A binder for this site on the Enterobacteriaceae N-acetyltransferase GCN5 had to cover hydrophobic side chains spread over strands, loops and a helix, without stranding the polar groups among them. Burying a hydrophobic surface is generally favorable, whereas burying an amide or a charge is costly unless a new partner replaces the displaced water. All structures and binding outcomes described here were computed, and none was measured.

Target sequence: MVSKPVVSKSIDVLSLRPARTSDMPLIEQIYQSARPDLQWIDGEQALIETVRQQQWYMMQQSSGEQHPNAMHFMVERAGSNVGTVMVDFGLNEARVIFIAMLPQARGQGYGRLILQQLQVAARKVGCPLSATVWRMNHDAQRLYLALGFRCEEQGAVADKWVWYPSDS

Starting binder sequence: METLEEFAKKKKLRIVYGYRIEDDDEEIYVFVLYSDDGLYIVFLRRRNGDDDWRVFIIRFDLN

The starting design was a 63-residue minibinder that met the target with four strands and a C-terminal loop. A script chose the swaps, and each set was made on the best design so far and compared with it.

## Design 1

I21T and N63M replaced binder Ile21, which lay against target Gly90, and the terminal Asn63, which rested on target Val13. The predicted effect was negative. No reliable binding pose emerged, so contacts could not show which swap was responsible.

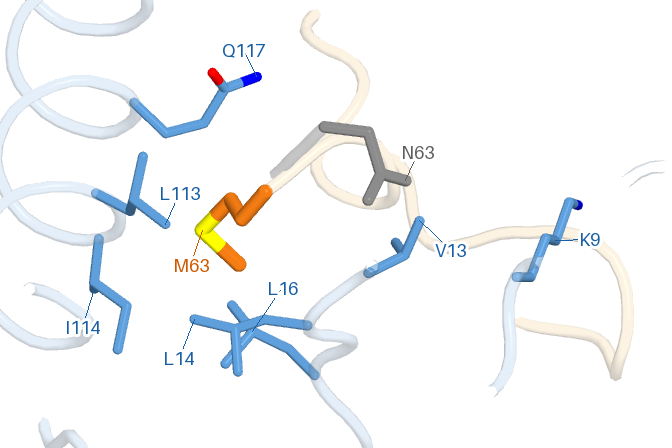
N63M is shown near target Val13, Leu14 and Gln117, with the old side chain in gray, the new one in orange and target residues in blue. These views use one predicted model apiece and draw its polar contacts as dashes; a bond that most other predictions lack is treated as absent in the text.

## Design 2

F60L and D61T altered the binder's terminal loop, where Phe60 contacted target Leu16, Gln117 and Leu118, and the Asp61 backbone hydrogen-bonded to target Gln117. The pair had a negative predicted effect, and the binder's placement became uncertain. Leucine may have filled the ring's space poorly, although D61T could also have contributed.

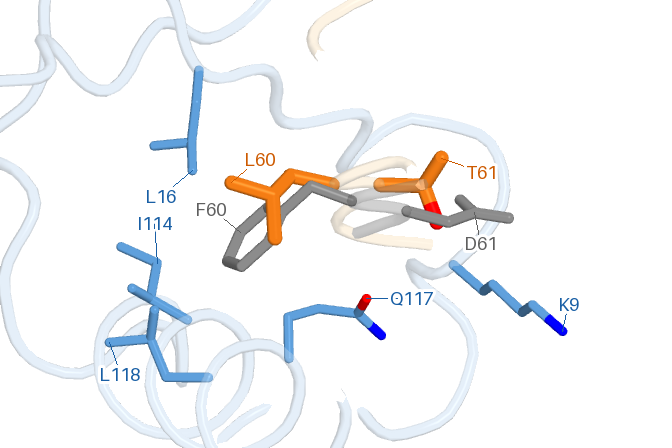
F60L and D61T are shown with target Leu16, Gln117 and Leu118.

## Design 3

This design combined E26V, Y34M and N63M. Binder Glu26 had grazed target Leu91, Tyr34 had covered target Arg17 and Pro18, and Asn63 had met target Val13. The predicted effect was negative, with no dependable pose to inspect. Aromatic rings pair well with proline and arginine, so losing the ring at position 34 was one plausible cost.

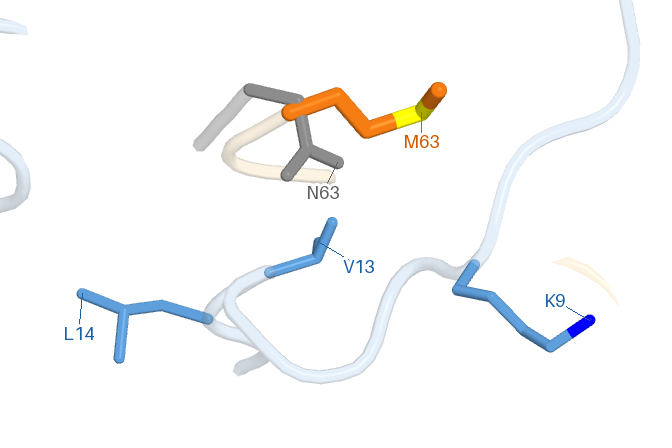
N63M is shown beside target Lys9, Val13 and Leu14.

## Design 4

V16L lengthened binder Val16, which touched target Pro18, while F60M replaced the ring lying against target Leu16, Gln117 and Leu118. Together they gave a negative predicted effect. The complex was not modelled with confidence, but flexible methionine may have been a poor substitute for a rigid, flat ring.

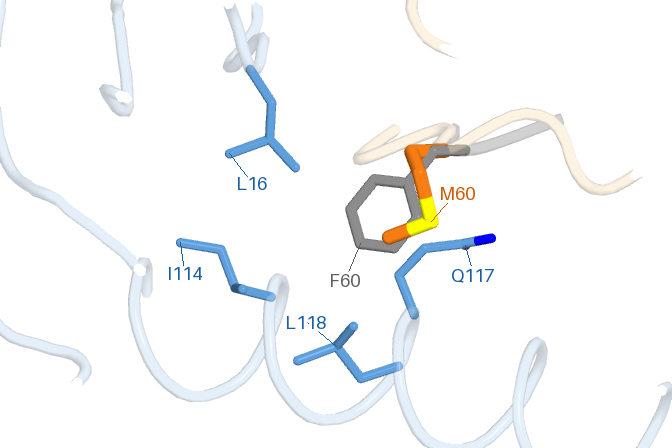
F60M is shown among target Leu16, Ile114, Gln117 and Leu118.

## Design 5

F60S and D61G shrank binder Phe60, seated between target Leu16 and the helix, and Asp61, whose backbone bonded to target Gln117. The predicted effect was strongly negative, and the binding geometry was unresolved. Serine offers little hydrophobic surface and glycine loosens a backbone, so the loop probably lost both packing and order.

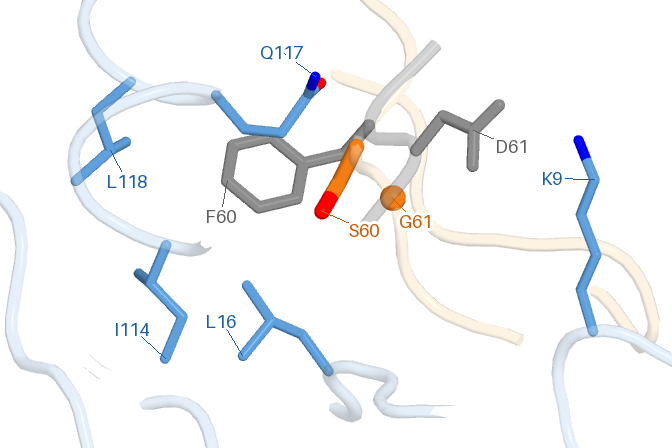
F60S and D61G are overlaid on the earlier design's pose, near target Leu16, Gln117 and Leu118.

## Design 6

Y19M was paired with N63G. Binder Tyr19 had contacted target Asn69 and Met71 and hydrogen-bonded to the backbone of target Phe89, while Asn63 had touched target Val13. A large negative predicted effect followed. No trustworthy pose was available, and the loss of the ring could not be separated from that of the terminal side chain.

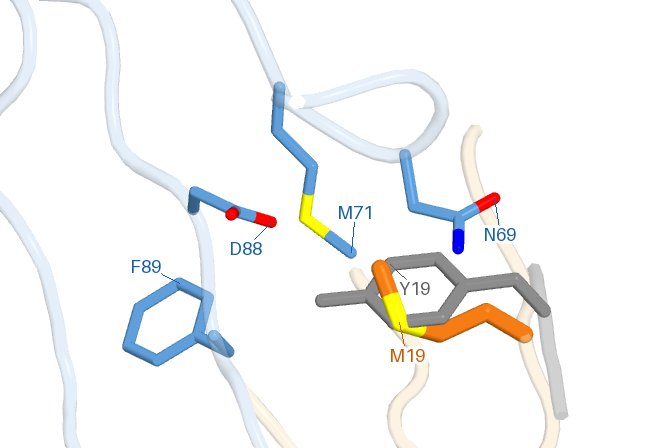
Y19M is shown with target Asn69, Met71, Asp88 and Phe89.

## Design 7

F60Y, L62I and N63E all fell in the binder's terminal loop. Phe60 had met target Leu16, Gln117 and Leu118; Leu62 had nestled among target Leu14, Ser15, Leu16, Ile114 and Gln117; and Asn63 had touched target Val13. The predicted effect was strongly negative, and the binder could not be placed reliably. A buried hydroxyl, altered branching and an added charge were all possible causes.

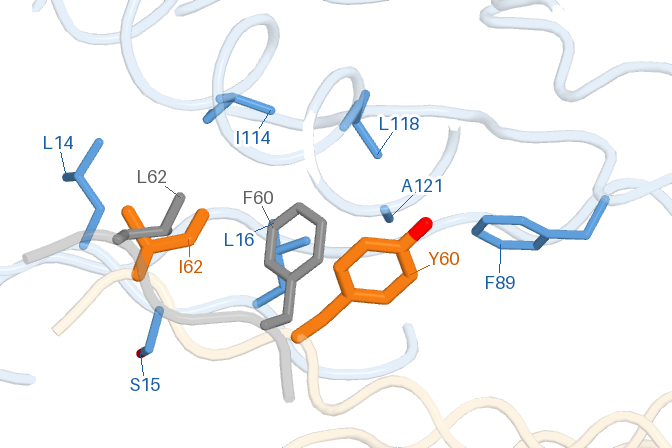
L62I and F60Y are shown with target Leu14, Leu16, Ile114 and Leu118.

## Design 8

Y17T shortened binder Tyr17, which lay on target Met71 and Phe73 and hydrogen-bonded to the backbone of target His72. N63W enlarged the residue beside target Val13. The predicted effect was negative by a wide margin. Although the pose was uncertain, threonine was probably too short to reach the tyrosine's partners, and tryptophan may have added a cost of its own.

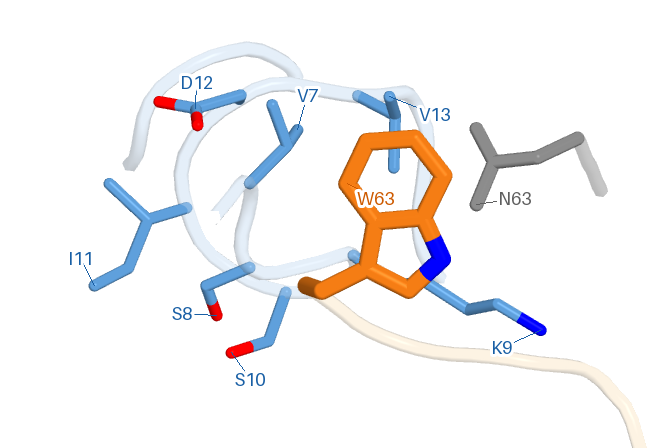
N63W is overlaid on the earlier design's pose, beside target Val7 through Val13.

## Design 9

Y17F and Y19H changed the binder tyrosines that bonded to the target backbone at His72 and Phe89, and L62R replaced the leucine between target Leu14, Leu16 and Ile114. The combination had a strongly negative predicted effect and gave no credible pose. A charge in hydrophobic surroundings was a likely liability, as was the missing hydroxyl at position 17.

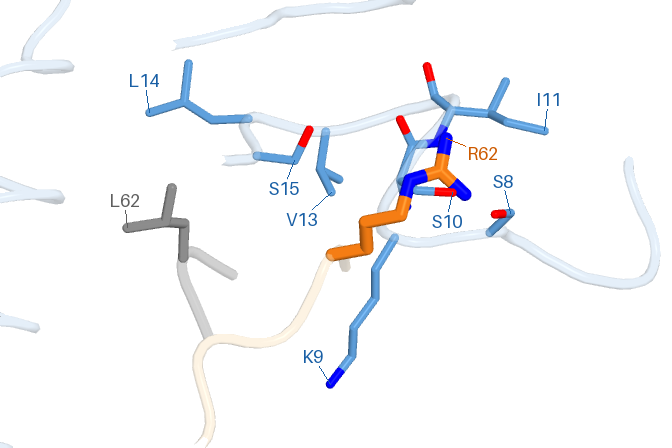
L62R is overlaid on the earlier design's pose, near target Val13, Leu14 and Ser15.

## Design 10

Y17R and F60L replaced binder Tyr17, which engaged target Met71, His72 and Phe73, and Phe60, which engaged target Leu16, Gln117 and Leu118. The predicted effect was negative. The new arginine lay against target Asn69 and Met71 and hydrogen-bonded to the target backbone at Pro68, Asn69 and Ala70, but Leu60 only brushed target Phe89, Leu118 and Ala121.

Binder Ile58 gained contact with target Val125, while binder Tyr19, Asp23 and Phe43 lost target Met71, Leu91 and Phe89, respectively. The new hydrogen bonds apparently did not repay the lost packing.

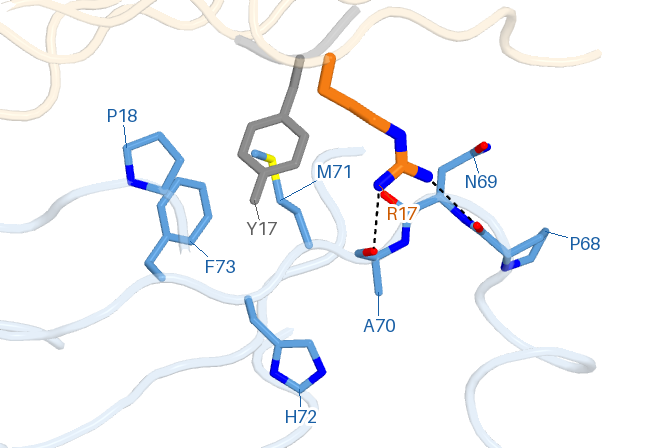
Y17R is shown with target Pro68 through Phe73.

## Design 11

Y19F removed the hydroxyl from binder Tyr19, a hydrogen-bond partner of target Phe89, and V32L enlarged Val32, which sat on target Met71 and Phe73. The predicted effect was essentially neutral, so the starting design was retained.

Binder Phe19 contacted target Asn69 and Phe89 but gave up the hydrogen bond and target Met71. Leu32 kept the valine's partners and reached target Pro18, which binder Val16 lost. The hydroxyl therefore seemed dispensable, unless the leucine compensated for it.

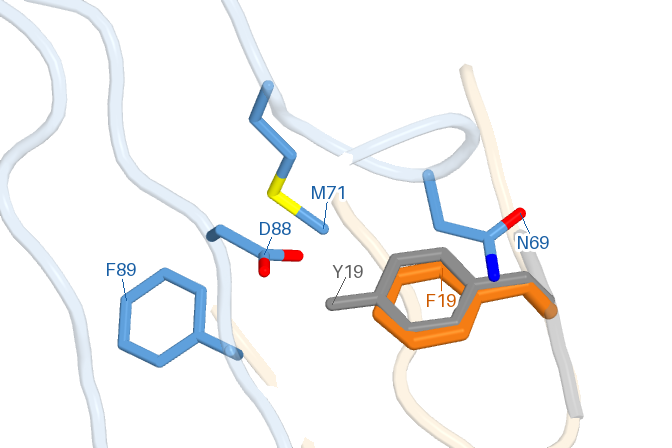
Y19F is shown with target Asn69, Met71, Asp88 and Phe89.

## Design 12

I28L changed the branching of binder Ile28, next to target Leu91, and F56Y added a hydroxyl to Phe56, which lay over target Lys124 and Val125. The predicted effect was positive, and this became the best design so far, with both swaps carried forward. Each new residue kept the same partners, so the contacts did not explain the gain. Leucine may have fitted more comfortably, or tyrosine may have suited the polar surroundings of the lysine.

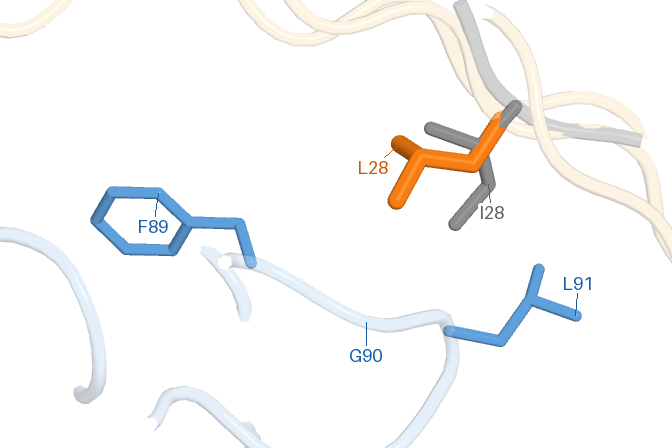
I28L is shown beside target Phe89, Gly90 and Leu91.

## Design 13

E22Y replaced binder Glu22, at the fringe of target Leu91, and I58L replaced Ile58, which contacted target Ala121 and Lys124. These swaps had a negative predicted effect. Tyr22 remained peripheral, and Leu58 kept only target Ala121. Binder Tyr17, Ile21 and Val30 also lost target Phe73, Gly90 and Phe89, respectively, suggesting that the sheet had shifted.

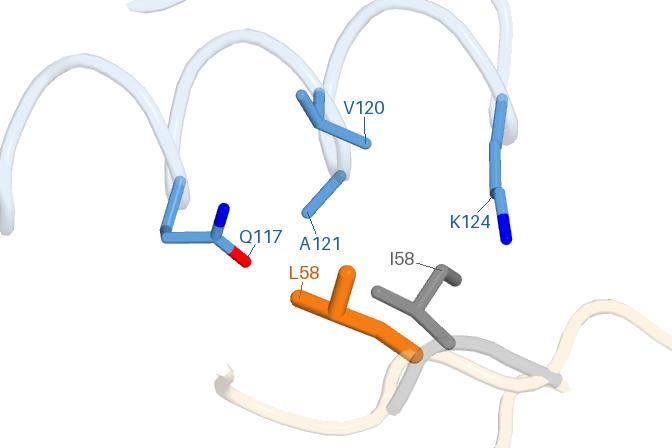
I58L is shown with target Gln117, Val120, Ala121 and Lys124.

## Design 14

Y34I and N63L put aliphatic residues in place of binder Tyr34, over target Arg17 and Pro18, and Asn63, beside target Val13. The predicted effect was negative. Ile34 made no consistent contact, and Leu63 only skimmed target Val13 and Leu14. Binder Leu39 gained target Pro18, but Tyr17 lost its hold on target His72 and Phe73, and Val30 left target Phe89. Isoleucine probably lacked the ring's reach.

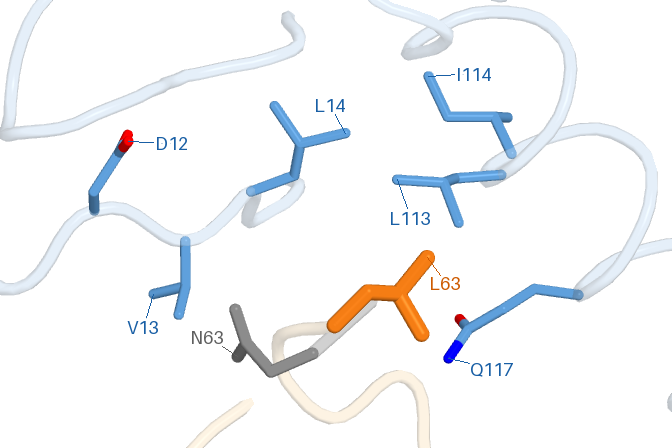
N63L is shown near target Val13, Leu14 and Leu113.

## Design 15

Y34I, which removed the ring over target Arg17 and Pro18, was combined with L39Q, at a binder leucine resting on target Leu16 and Phe73. Here the predicted effect was strongly negative, and no reliable pose was found. The milder result of Design 14, which shared Y34I, suggested that a polar amide was poorly tolerated on this hydrophobic patch.

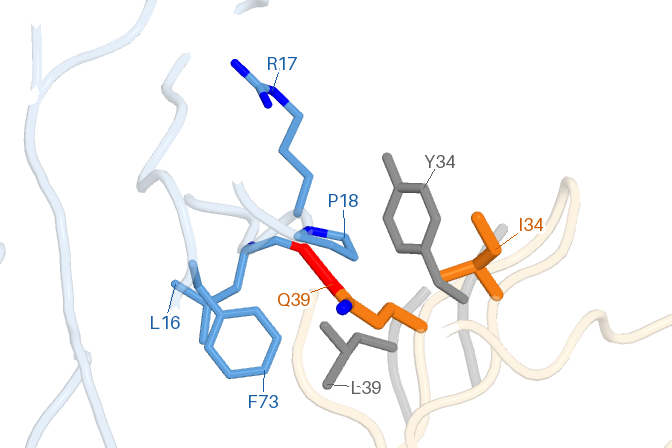
L39Q and Y34I are shown with target Leu16, Arg17, Pro18 and Phe73.

## Design 16

E22R reversed the charge of binder Glu22, which scarcely reached target Leu91, and L39M replaced the leucine on target Leu16 and Phe73. The predicted effect was about neutral, and neither swap was kept. Arg22 stayed marginal, while Met39 preserved the leucine's contacts, consistent with position 39 needing hydrophobic character more than one exact shape.

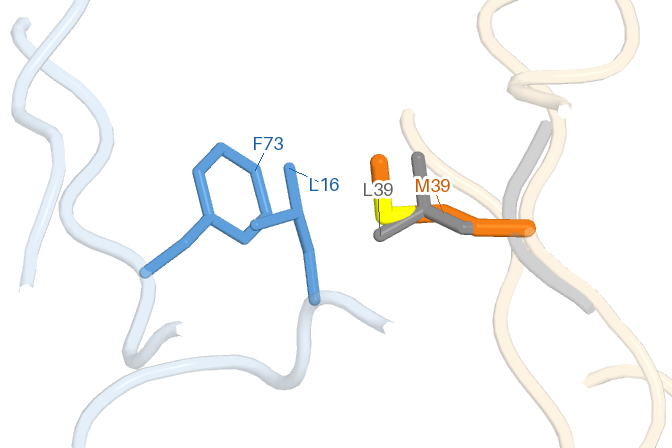
L39M is shown against target Leu16 and Phe73.

## Design 17

L28W enlarged binder Leu28, next to target Leu91, and D61S replaced Asp61, whose backbone bonded to target Gln117. The pair produced a large negative predicted effect. Trp28 touched target Leu91 and Val125, and Ser61 kept the backbone bond, but binder Arg45 lost its hydrogen bond to the backbone of target Leu91. These changes hardly accounted for so large a decline, which may have reflected crowding by the indole or loss of the aspartate.

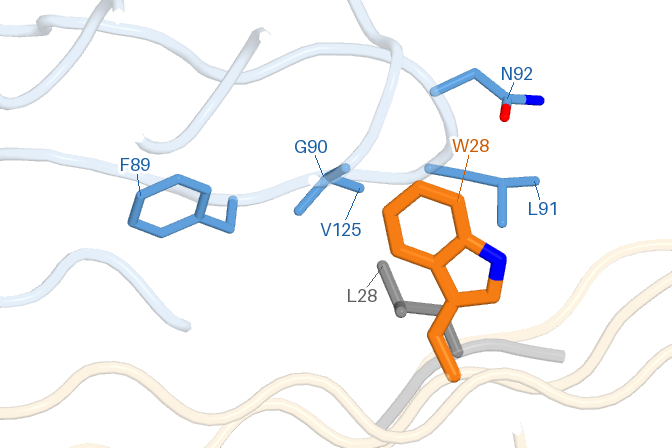
L28W is shown with target Phe89, Leu91, Asn92 and Val125.

## Design 18

E26Q, Y34W and F43L were made together. Binder Glu26 had grazed target Leu91, Tyr34 had covered target Arg17 and Pro18, and Phe43 had contacted target Phe89 and Val125. The predicted effect was positive, and all three swaps passed into the best design so far.

Gln26 settled against target Leu91 and hydrogen-bonded to target Asn92, while Trp34 and Leu43 kept their predecessors' partners. Binder Tyr17 moved from target His72 and Phe73 to Asn69, binder Ile41 gained target Met71, and binder Arg45 lost its bond to target Leu91. The new amide contact and broader ring may both have helped, but no swap was tested alone.

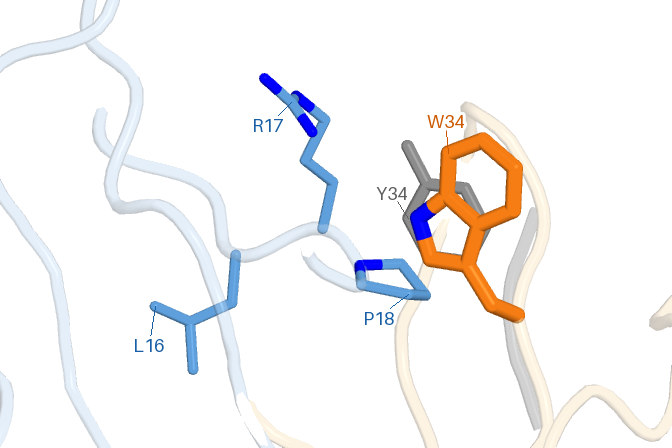
Y34W is shown with target Leu16, Arg17 and Pro18.

## Design 19

V32A trimmed binder Val32, which sat on target Met71 and Phe73, and R59K replaced Arg59, in glancing contact with target Gln117. The predicted effect was positive, and both swaps were kept. Ala32 and Lys59 touched those same partners only lightly. Binder Tyr17, however, left target Asn69, regained its hydrogen bond to the backbone of target His72 and lay against His72 and Phe73. Alanine may have made room for the tyrosine, although a contribution from R59K was not excluded.

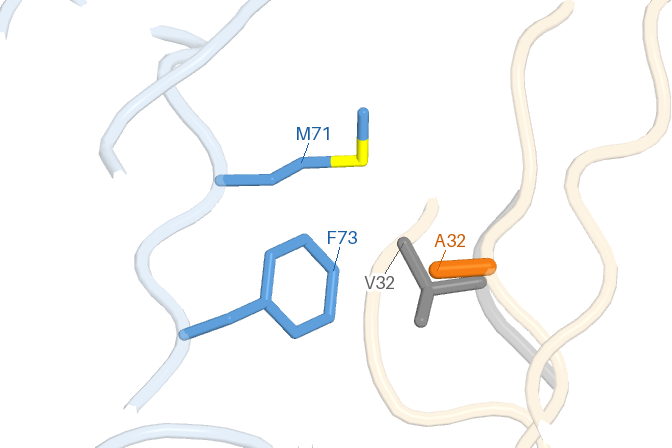
V32A is shown beside target Met71 and Phe73.

## What the predictions favored

Design 19 was the best overall. It carried E26Q, I28L, V32A, Y34W, F43L, F56Y and R59K, whose combined predicted effect was strongly positive relative to the start, and its interface was modelled with confidence.

Final binder sequence: METLEEFAKKKKLRIVYGYRIEDDDQELYVFALWSDDGLYIVLLRRRNGDDDWRVYIIKFDLN

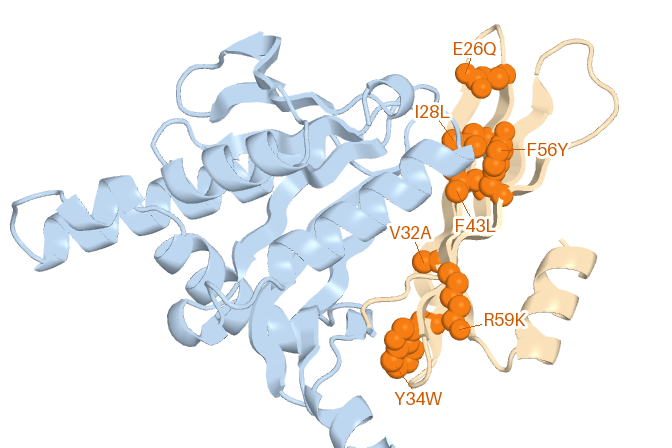
The whole final complex is shown with the target in pale blue, the binder in pale orange and the side chains that differ from the start as orange spheres.

Because swaps always came in groups, the preferences at single positions remained inferences. The predictions favored a framework of aromatic binder residues: Tyr17 on target Met71 and Phe73 with a hydrogen bond to the His72 backbone, tyrosine or phenylalanine at 19 near target Asn69 and Phe89, a broad ring at 34 over target Arg17 and Pro18, and Phe60 between target Leu16 and Leu118.

Around these, they favored medium-sized hydrophobic side chains: leucine or methionine at binder position 39 on target Leu16 and Phe73, Leu62 between target Leu14 and Ile114, Leu28 on target Leu91, and Val30, Ile41 and Leu43 around target Phe89. Binder Tyr56 and Ile58 covered the target helix, and the backbones of binder Ile57 and Asp61 hydrogen-bonded to target Lys124 and Gln117, respectively. A neutral amide at binder position 26 and a small residue at 32 each accompanied a gain.

The predictions disfavored designs that replaced binder Tyr17, Phe60 or the loop residues after it, removed the ring at 34, put polar or charged groups at 39 or 62, or placed tryptophan at 28. Overall, they favored preserving the aromatic contacts and making modest changes of shape and polarity around them.